Biochemist: The target is a helix-turn-helix transcriptional regulator from an unclassified Pseudoclavibacter: MGRPLKTMGMLGGRVATLREQRGLTQHQLAAKAHVSRSWLAQLELGKPAANVRLVMAVLDALDAHLEVNDD

The starting nanobody, numbered sequentially along its chain, is: QVQLVESGGGLVQAGGSLRLSCAASGATEDISAVTWFRQAPGKEREFVAAVDFLDGFLTYLPSVKGRFTISRDNAKNTVYLQMSSLKPEDTAVYYCGGRSRYYYSTDDGYRYWGQGTQVTVSS

The two are predicted to dock like this:
């Protein structure tokens, strides 16, 4: 069970860290997820609004996913 | 505007321990995460461990998980890498990198880098 991601700042930081753990540049991840590098950079900084479909595409490119837990 | 300085490297026998320090100075509020990387001669830089300053989340390279512990002393603006059960394959120059909370990197998201500290593990 992963740590809860309660804010866009947490999500953005997690994306940045997973990307670096996998040895990817922002350009490479953005290309794999079909988003612009600028959009990905803003996501990684935790900007307050992000298209959820694009967030899911980024996580999928990292071989990661979201879980919903109610506990 | 931010300076990172690594220290604590050295020569140690296999099975031994070292604690590396990454001391930050300057406008340290700009840093949102610190990551330890390592690079052995002839190899690419490798992610080792990271701490996210927002929520304290810790991430480790699988091969070091359980042997290395990253931690942060916010009062000293210092991030540590406690390395235990060291193996010859851990031999590398270890770098700390700082991710900015405000600035985009062109490629890797890290704006600040230390100079590196050598860790050598003899068999």
């Amino acid at each position: 069970m992963g740590r809860p991601l309660k804010t866009m700042g947490m999500l953005g930081g997690r994306v940045a860290t997973l990307r670096e753990q996998r040895g990817l540049t922002q350009h490479q991840l953005a290309a794999k997820a079909h988003v612009s590098r600028s959009w990905l950079a803003q996501l990684e900084l935790g900007k307050p609004a992000a298209n959820v479909r694009l967030v899911m595409a980024v996580l999928d490119a990292l071989d990661a996913h979201l879980e919903v837990n109610d506990d | 505007q931010v300076q990172l300085v690594e220290s604590g490297g050295g020569l140690v026998q296999a099975g031994g321990s070292l604690r590396l320090s990454c001391a930050a100075s300057g406008a340290t509020e700009d840093i949102s995460a610190v990551t330890w990387f390592r690079q052995a001669p002839g190899k690419e830089r490798e992610f080792v461990a990271a701490v996210d300053f927002l929520d304290g989340f810790l991430t480790y390279l699988p091969s070091v998980k359980g042997r290395f512990t990253i931690s942060r002393d916010n009062a000293k603006n210092t991030v540590y890498l406690q390395m235990s059960s060291l193996k010859p394959e851990d031999t590398a120059v270890y770098y700390c990198g700082g991710r900015s909370r405000y600035y985009y990197s062109t490629d890797d998201g890290y704006r600040y880098w230390g100079q590196g500290t050598q860790v050598t593990v003899s068999s």

Structural biologist: All structures and effects on binding here are computed estimates, untested by experiment.

Biochemist: Tell me if Gly56Ala + Thr106Gly in the nanobody compromises binding.

Structural biologist: It doesn't; predicted binding strengthens, and this becomes the baseline. Ala56 in CDR2 only grazes target Arg3, as the glycine did. In CDR3, Gly106 makes a backbone hydrogen bond to target Arg37, which the threonine merely brushed. Binder Asp52 also gains a salt bridge to target Arg14 and a hydrogen bond to Thr17. Neither replacement can take sole credit.

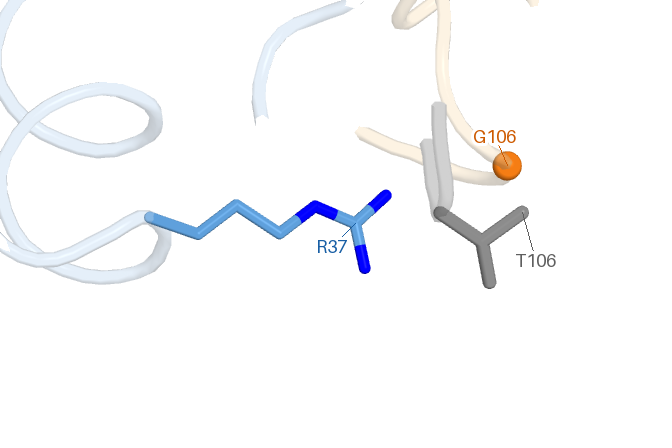
Thr106Gly beside target Arg37, with the old side chain gray, the new one orange and target residues blue. These views use one predicted model apiece and draw its polar contacts as dashes; the text counts only contacts that most of the models share.

Biochemist: What does Arg99Tyr + Arg101Ser + Tyr110Ser, all in CDR3, do to affinity?

Structural biologist: It lowers predicted affinity sharply, so the baseline stays. Arg99 hydrogen-bonded to the target's Gly13 backbone and Thr17, Tyr110 rested against target Glu20, and Arg101 had little contact. The variant has no reliable placement, so I can only suspect that losing Arg99 matters most.

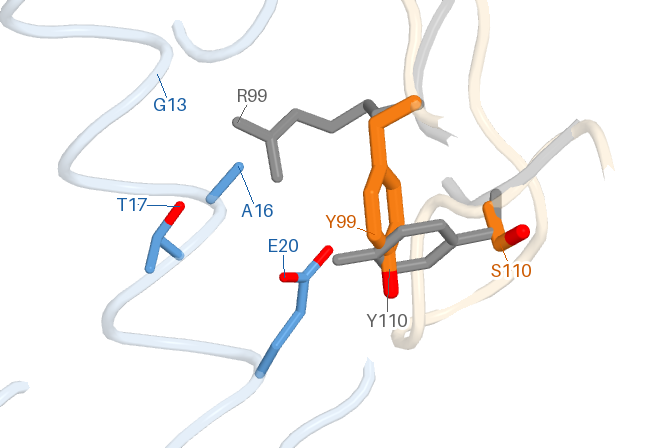
Arg99Tyr and Tyr110Ser laid onto the earlier design's pose, near target Gly13, Ala16, Thr17 and Glu20.

Biochemist: What verdict would you give Phe57Gln + Thr59Leu in CDR2?

Structural biologist: Strongly unfavourable in the prediction, and we drop it. Phe57 lay against target Arg14, and Thr59 against Thr17 and Gln21. The new complex is too uncertain to interpret, though glutamine would lack the flat ring that suits an arginine neighbour.

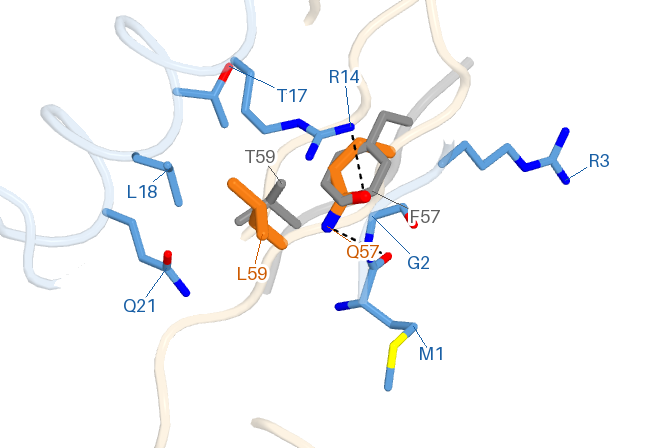
Phe57Gln and Thr59Leu near target Arg3, Arg14, Thr17 and Gln21.

Biochemist: Any binding penalty from Asp52Glu + Gly106Ser?

Structural biologist: None; it's a predicted bonus, and the new baseline. Glu52 in CDR2 keeps the salt bridge to target Arg14 and the hydrogen bond to Thr17. It adds packing against Gly13 and Arg14 and a bond to the Arg14 backbone, so the longer acid seems to reach this helix better. Ser106 loses the bond to target Arg37, while binder Asp108 picks up target Thr25 and Gln26.

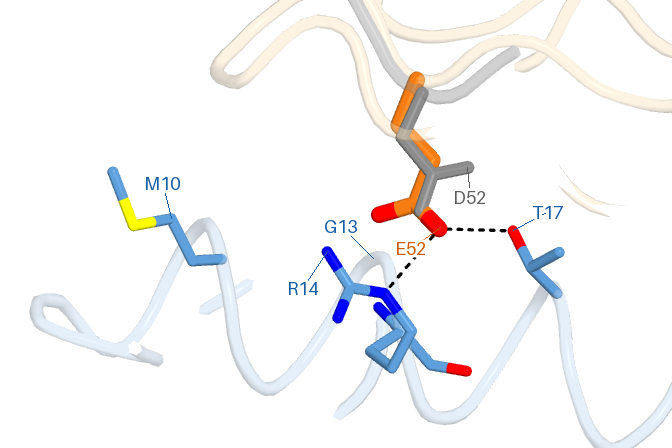
Asp52Glu with target Gly13, Arg14 and Thr17.

Biochemist: Does Tyr110Leu compromise binding?

Structural biologist: No, modelled binding improves, and we keep it. Leucine still sits against target Glu20 without tyrosine's hydrogen bond, so that bond looks dispensable. Binder Glu52 now packs against target Thr17, and Asp107 takes over from Asp108 at target Thr25. The gain may come from these adjustments.

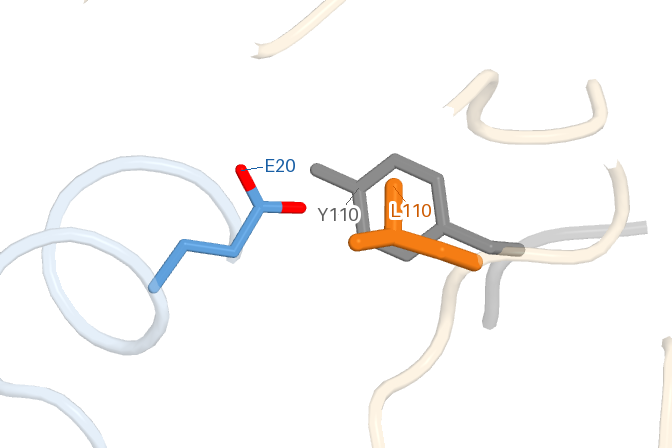
Tyr110Leu next to target Glu20.

Biochemist: Tell me what Arg99Lys + Tyr104Ser + Ser105Leu does to affinity.

Structural biologist: Predicted affinity falls a long way, and the baseline holds. Lys99 retains the salt bridge that arginine now makes with target Glu20, but loses the hydrogen bonds to Gly13 and Thr17. Positions 104 and 105 only skim target Arg37, before and after. Charge alone is probably insufficient at 99, where arginine's branched tip can serve several partners.

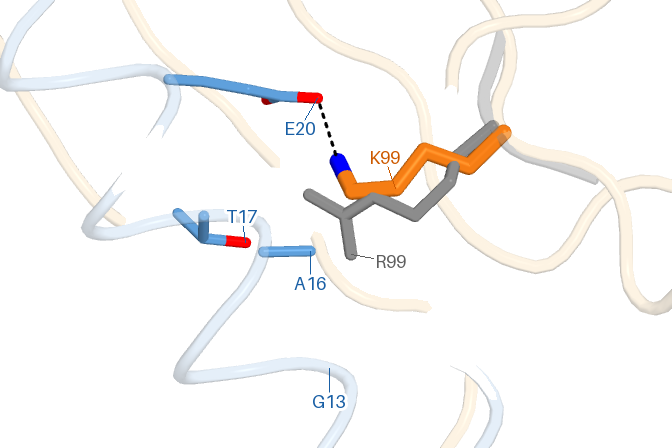
Arg99Lys among target Gly13, Ala16, Thr17 and Glu20.

Biochemist: Your verdict on Arg99Lys + Tyr104Phe + Asp108Asn?

Structural biologist: Unfavourable; computed binding drops steeply, so it's discarded. Lys99 keeps only its contact with target Ala16. Phe104 gains packing against target Ala41, and Asn108 preserves the backbone bond to target Arg19. The shared lysine is the likeliest cause in both steps, though it is never tried alone.

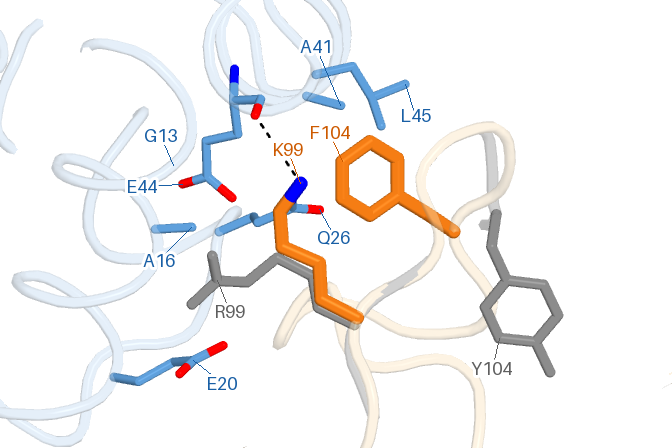
Arg99Lys and Tyr104Phe with target Gly13, Ala16, Glu20 and Ala41.

Biochemist: Any penalty from Asp55Tyr in CDR2?

Structural biologist: Yes, a predicted penalty, so Asp55 stays. Tyrosine keeps the backbone bond to target Arg3 and the contact with Met10, but cannot form aspartate's salt bridge to Arg14. Neighbouring binder Leu54 also comes away from target Gly9 and Met10.

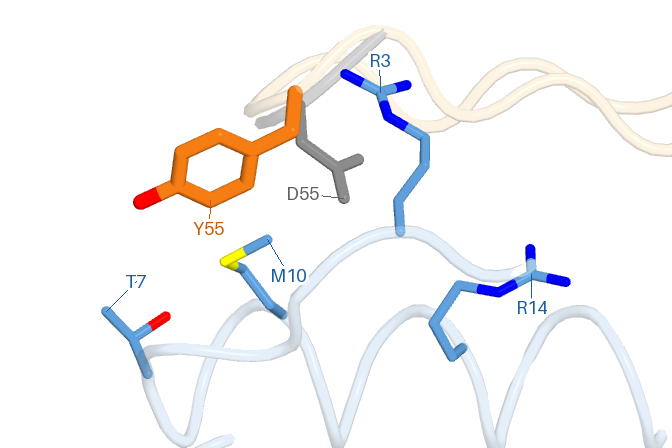
Asp55Tyr near target Arg3, Met10 and Arg14.

Biochemist: Tell me if Thr35Ile + Glu52Tyr + Asp107Ser compromises binding.

Structural biologist: Yes, severely in the prediction, and we leave it behind. Thr35 in CDR1 hydrogen-bonded to target Glu20, Glu52 held Arg14 and Thr17, and Asp107 engaged Thr25, Gln26 and His27. Three polar attachments change together, and without a trustworthy model of the complex I can't apportion the loss.

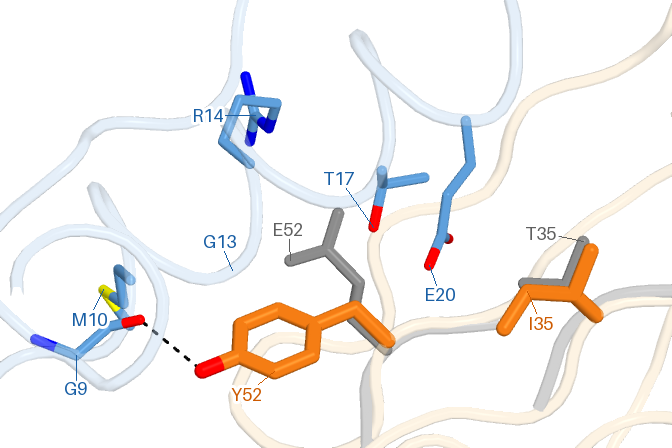
Glu52Tyr and Thr35Ile near target Arg14, Thr17 and Glu20.

Biochemist: What happens to affinity with Asp55Glu + Thr59Ile + Tyr102Ser?

Structural biologist: It is predicted to fall heavily; the baseline stands. Glu55 touches target Arg3 and Met10 but loses both the backbone bond to Arg3 and the salt bridge to Arg14. Ile59 keeps threonine's contacts, and position 102 in CDR3 remains peripheral. I infer that the acid's length matters at 55 as well as its charge.

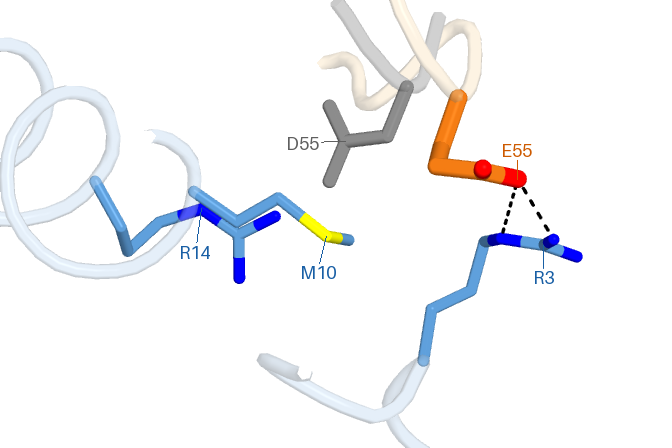
Asp55Glu with target Arg3, Met10 and Arg14.

Biochemist: How would you judge Ser100Asp + Asp107Ile in CDR3?

Structural biologist: Unfavourable; expected binding goes down, and neither is kept. Position 100 hardly reaches target Leu45 either way. Asp107 hydrogen-bonded to target Thr25, Gln26 and His27, whereas isoleucine finds no lasting contact. That polar patch seems a poor home for a hydrophobic side chain.

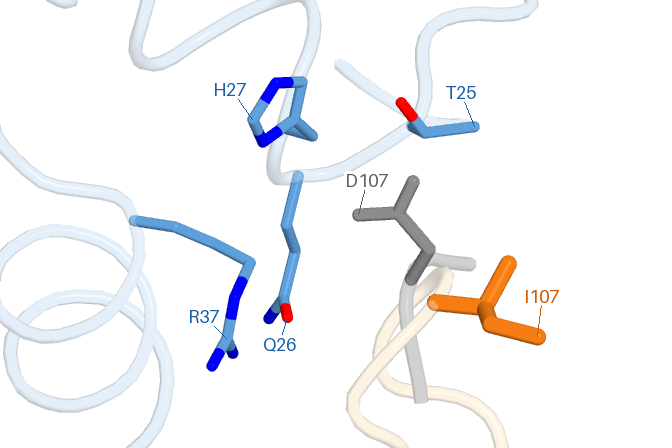
Asp107Ile beside target Thr25, Gln26 and His27.

Biochemist: Is there a penalty for Thr35Ser + Tyr104Ser + Leu110Pro?

Structural biologist: None; predicted binding improves, and this is now the baseline. Ser35 preserves the hydrogen bond to target Glu20. Ser104 bonds to target Gln26, where tyrosine only grazed Arg37. However, Pro110 largely withdraws from target Glu20, and binder Asp107 loses its hydrogen bonds to the target, so the contacts don't fully explain the gain.

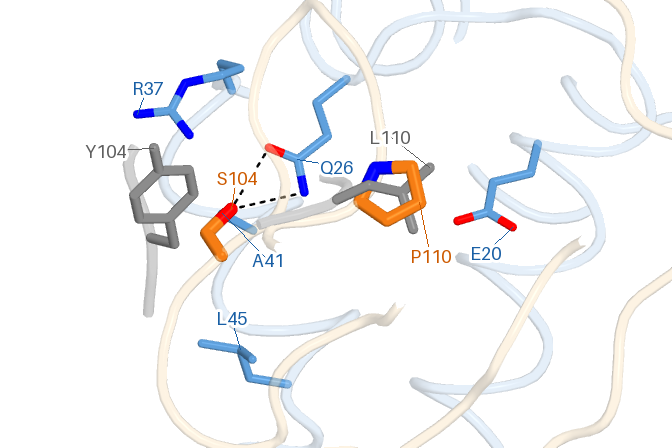
Tyr104Ser and Leu110Pro with target Glu20, Gln26 and Arg37.

Biochemist: Does Ser35Thr + Glu52Tyr + Ser105Tyr compromise binding?

Structural biologist: Yes, modelled binding is much weaker, so we keep the baseline. Thr35 still bonds to target Glu20, and position 105 stays marginal. Tyr52 reaches the target's Gly9 backbone and Gly13 but gives up all of glutamate's links to Arg14 and Thr17, which probably costs the most. Binder Arg99 also loses its bond to target Gly13.

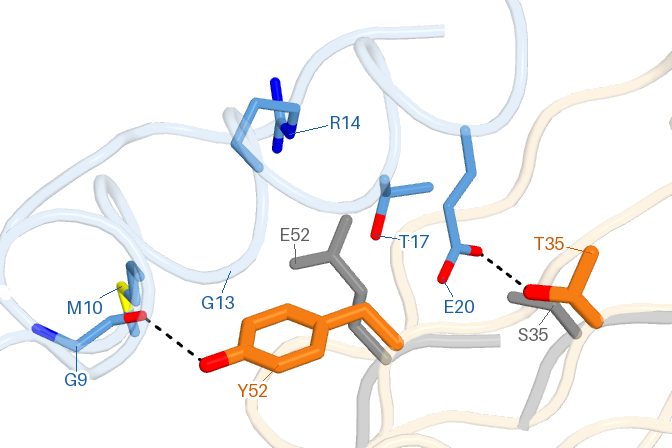
Glu52Tyr and Ser35Thr near target Gly9, Gly13, Arg14, Thr17 and Glu20.

Biochemist: Tell me what Asp55Ile does to affinity.

Structural biologist: It lowers predicted affinity greatly and is set aside. The backbone bond to target Arg3 and the packing on Met10 survive, but the salt bridge to Arg14 goes. A new hydrogen bond from binder Thr59 to that arginine apparently can't compensate. As a lone replacement, this is good evidence for aspartate here.

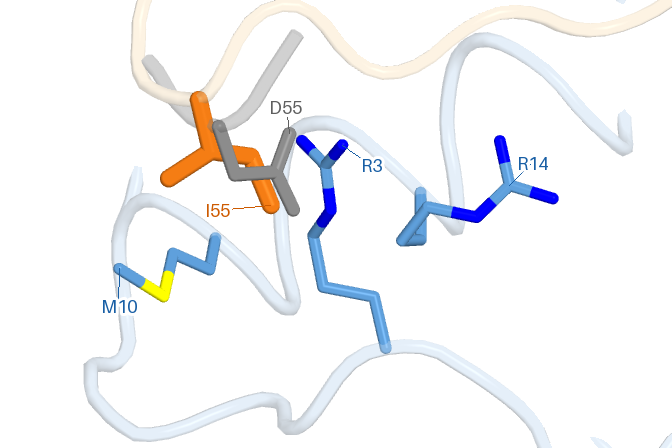
Asp55Ile near target Arg3, Met10 and Arg14.

Biochemist: What verdict would you give Phe57Tyr?

Structural biologist: Neutral; predicted binding is about flat, and Phe57 stays. Both rings lie against target Arg3 and Arg14, and the added hydroxyl finds no new partner.

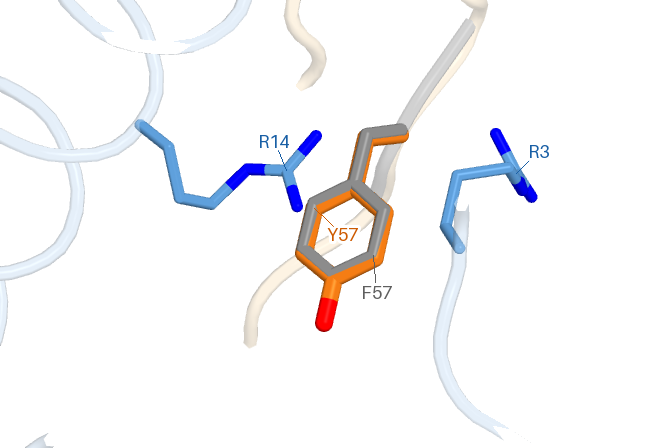
Phe57Tyr with target Arg3 and Arg14.

Biochemist: Any penalty from Leu54Val in CDR2?

Structural biologist: None to speak of in the prediction, and no bonus either, so Leu54 remains. The shorter valine loses target Gly9 but still meets Met10, which may be the hydrophobic contact that counts.

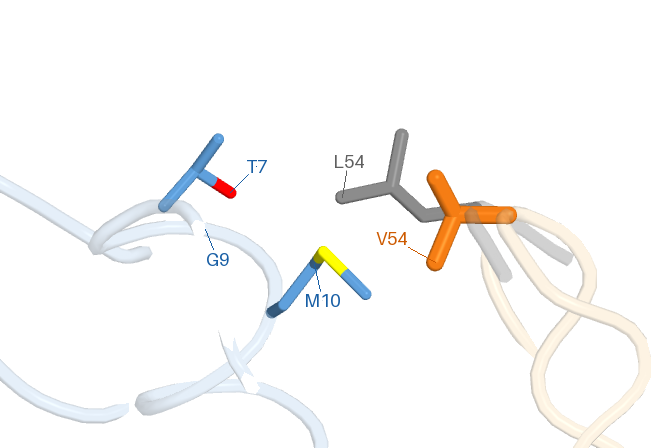
Leu54Val beside target Gly9 and Met10.

Biochemist: Tell me if Asp55Phe + Ala56Tyr compromises binding.

Structural biologist: Yes, computed binding suffers greatly, and the baseline is unchanged. Tyr56 adds a backbone bond to target Arg3, but Phe55 forfeits the Arg14 salt bridge, and binder Leu54 loses target Gly9 and Met10. This resembles Asp55Tyr, suggesting that a ring at 55 also displaces its neighbour.

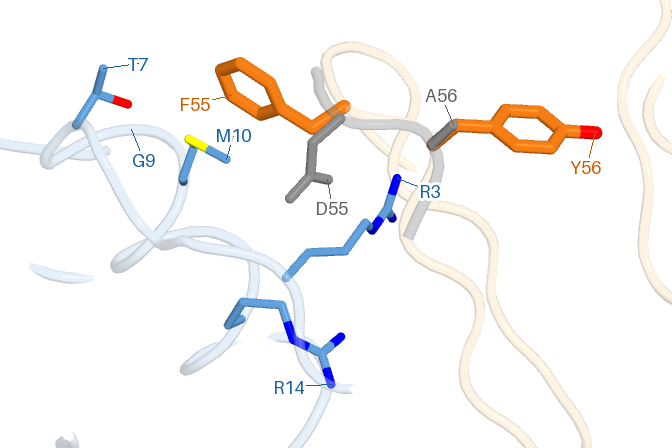
Asp55Phe and Ala56Tyr near target Arg3, Gly9, Met10 and Arg14.

Biochemist: What does Leu54Ile + Ser104Asn do to affinity?

Structural biologist: It leaves predicted affinity about the same, so we don't adopt it. Like valine, Ile54 keeps target Met10 and loses Gly9. Asn104 gives up serine's bond to target Gln26, while binder Asp107 regains bonds to Gln26 and His27, perhaps an even trade.

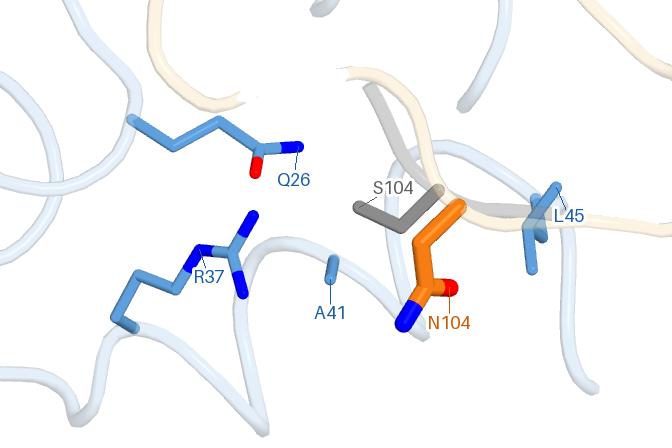
Ser104Asn near target Gln26, Ala41 and Leu45.

Biochemist: And your verdict on Leu54Gly + Pro110Tyr?

Structural biologist: Very unfavourable in the prediction, and it isn't kept. Neither new residue holds a stable contact, and binder Ser104 loses target Gln26, although Tyr103 gains contacts around target Arg37, Ala41 and Leu45. Earlier baselines accommodated Tyr110, so I suspect the loss of the side chain covering target Met10.

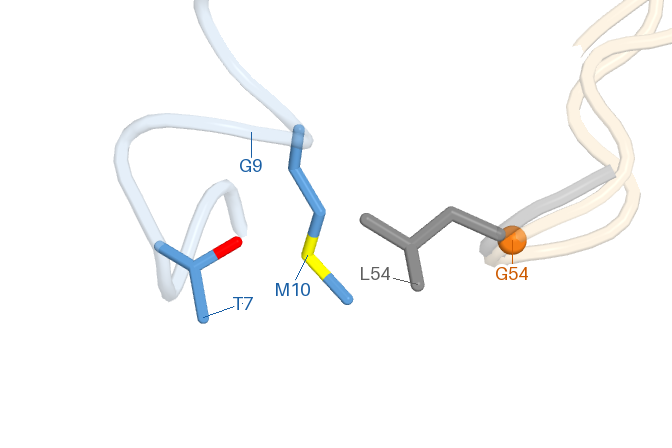
Leu54Gly beside target Gly9 and Met10.

Biochemist: Which design comes out best overall?

Structural biologist: The one carrying Thr35Ser + Asp52Glu + Gly56Ala + Tyr104Ser + Thr106Ser + Tyr110Pro relative to the start. Its predicted binding is far better, and its interface is modelled with confidence: QVQLVESGGGLVQAGGSLRLSCAASGATEDISAVSWFRQAPGKEREFVAAVEFLDAFLTYLPSVKGRFTISRDNAKNTVYLQMSSLKPEDTAVYYCGGRSRYYSSSDDGPRYWGQGTQVTVSS

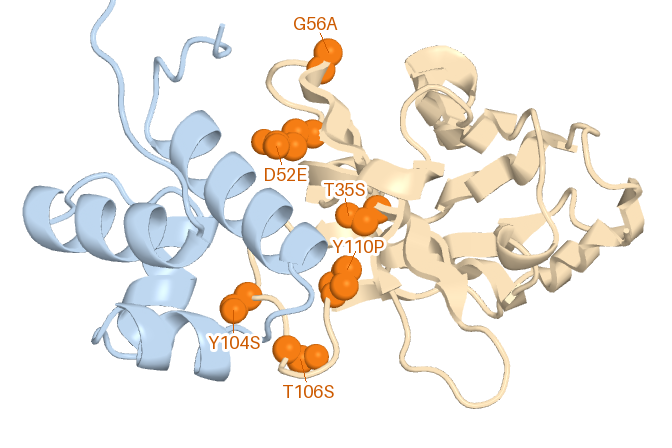
The whole final complex, with the target pale blue, the binder pale orange and side chains that differ from the start as orange spheres.

Biochemist: So what does this target want from a binder?

Structural biologist: The predictions favour a firm hold on the target helix running from Gly9 to Gln21. Target Arg14 takes two binder acids, a longer glutamate at 52 and a shorter aspartate at 55, plus an aromatic ring at 57. Target Met10 suits an aliphatic side chain at 54, whether leucine, isoleucine or valine.

Further along, binder Arg99 links target Gly13, Thr17 and Glu20, and a small hydroxyl side chain at 35 also bonds to Glu20. Binder Thr59 and the framework's Phe37, Phe47 and Tyr60 cover the stretch from target Thr17 to Gln21. Target Gln26 takes a polar partner, supplied by binder Ser104 or Asp107, and position 110 does not need a large ring.

The predictions argue most directly against hydrophobic or aromatic replacements for binder Asp55. They also disfavour lysine or tyrosine at 99, tyrosine at 52, glutamate at 55, glycine at 54 and isoleucine at 107, though each of those appears only alongside other replacements.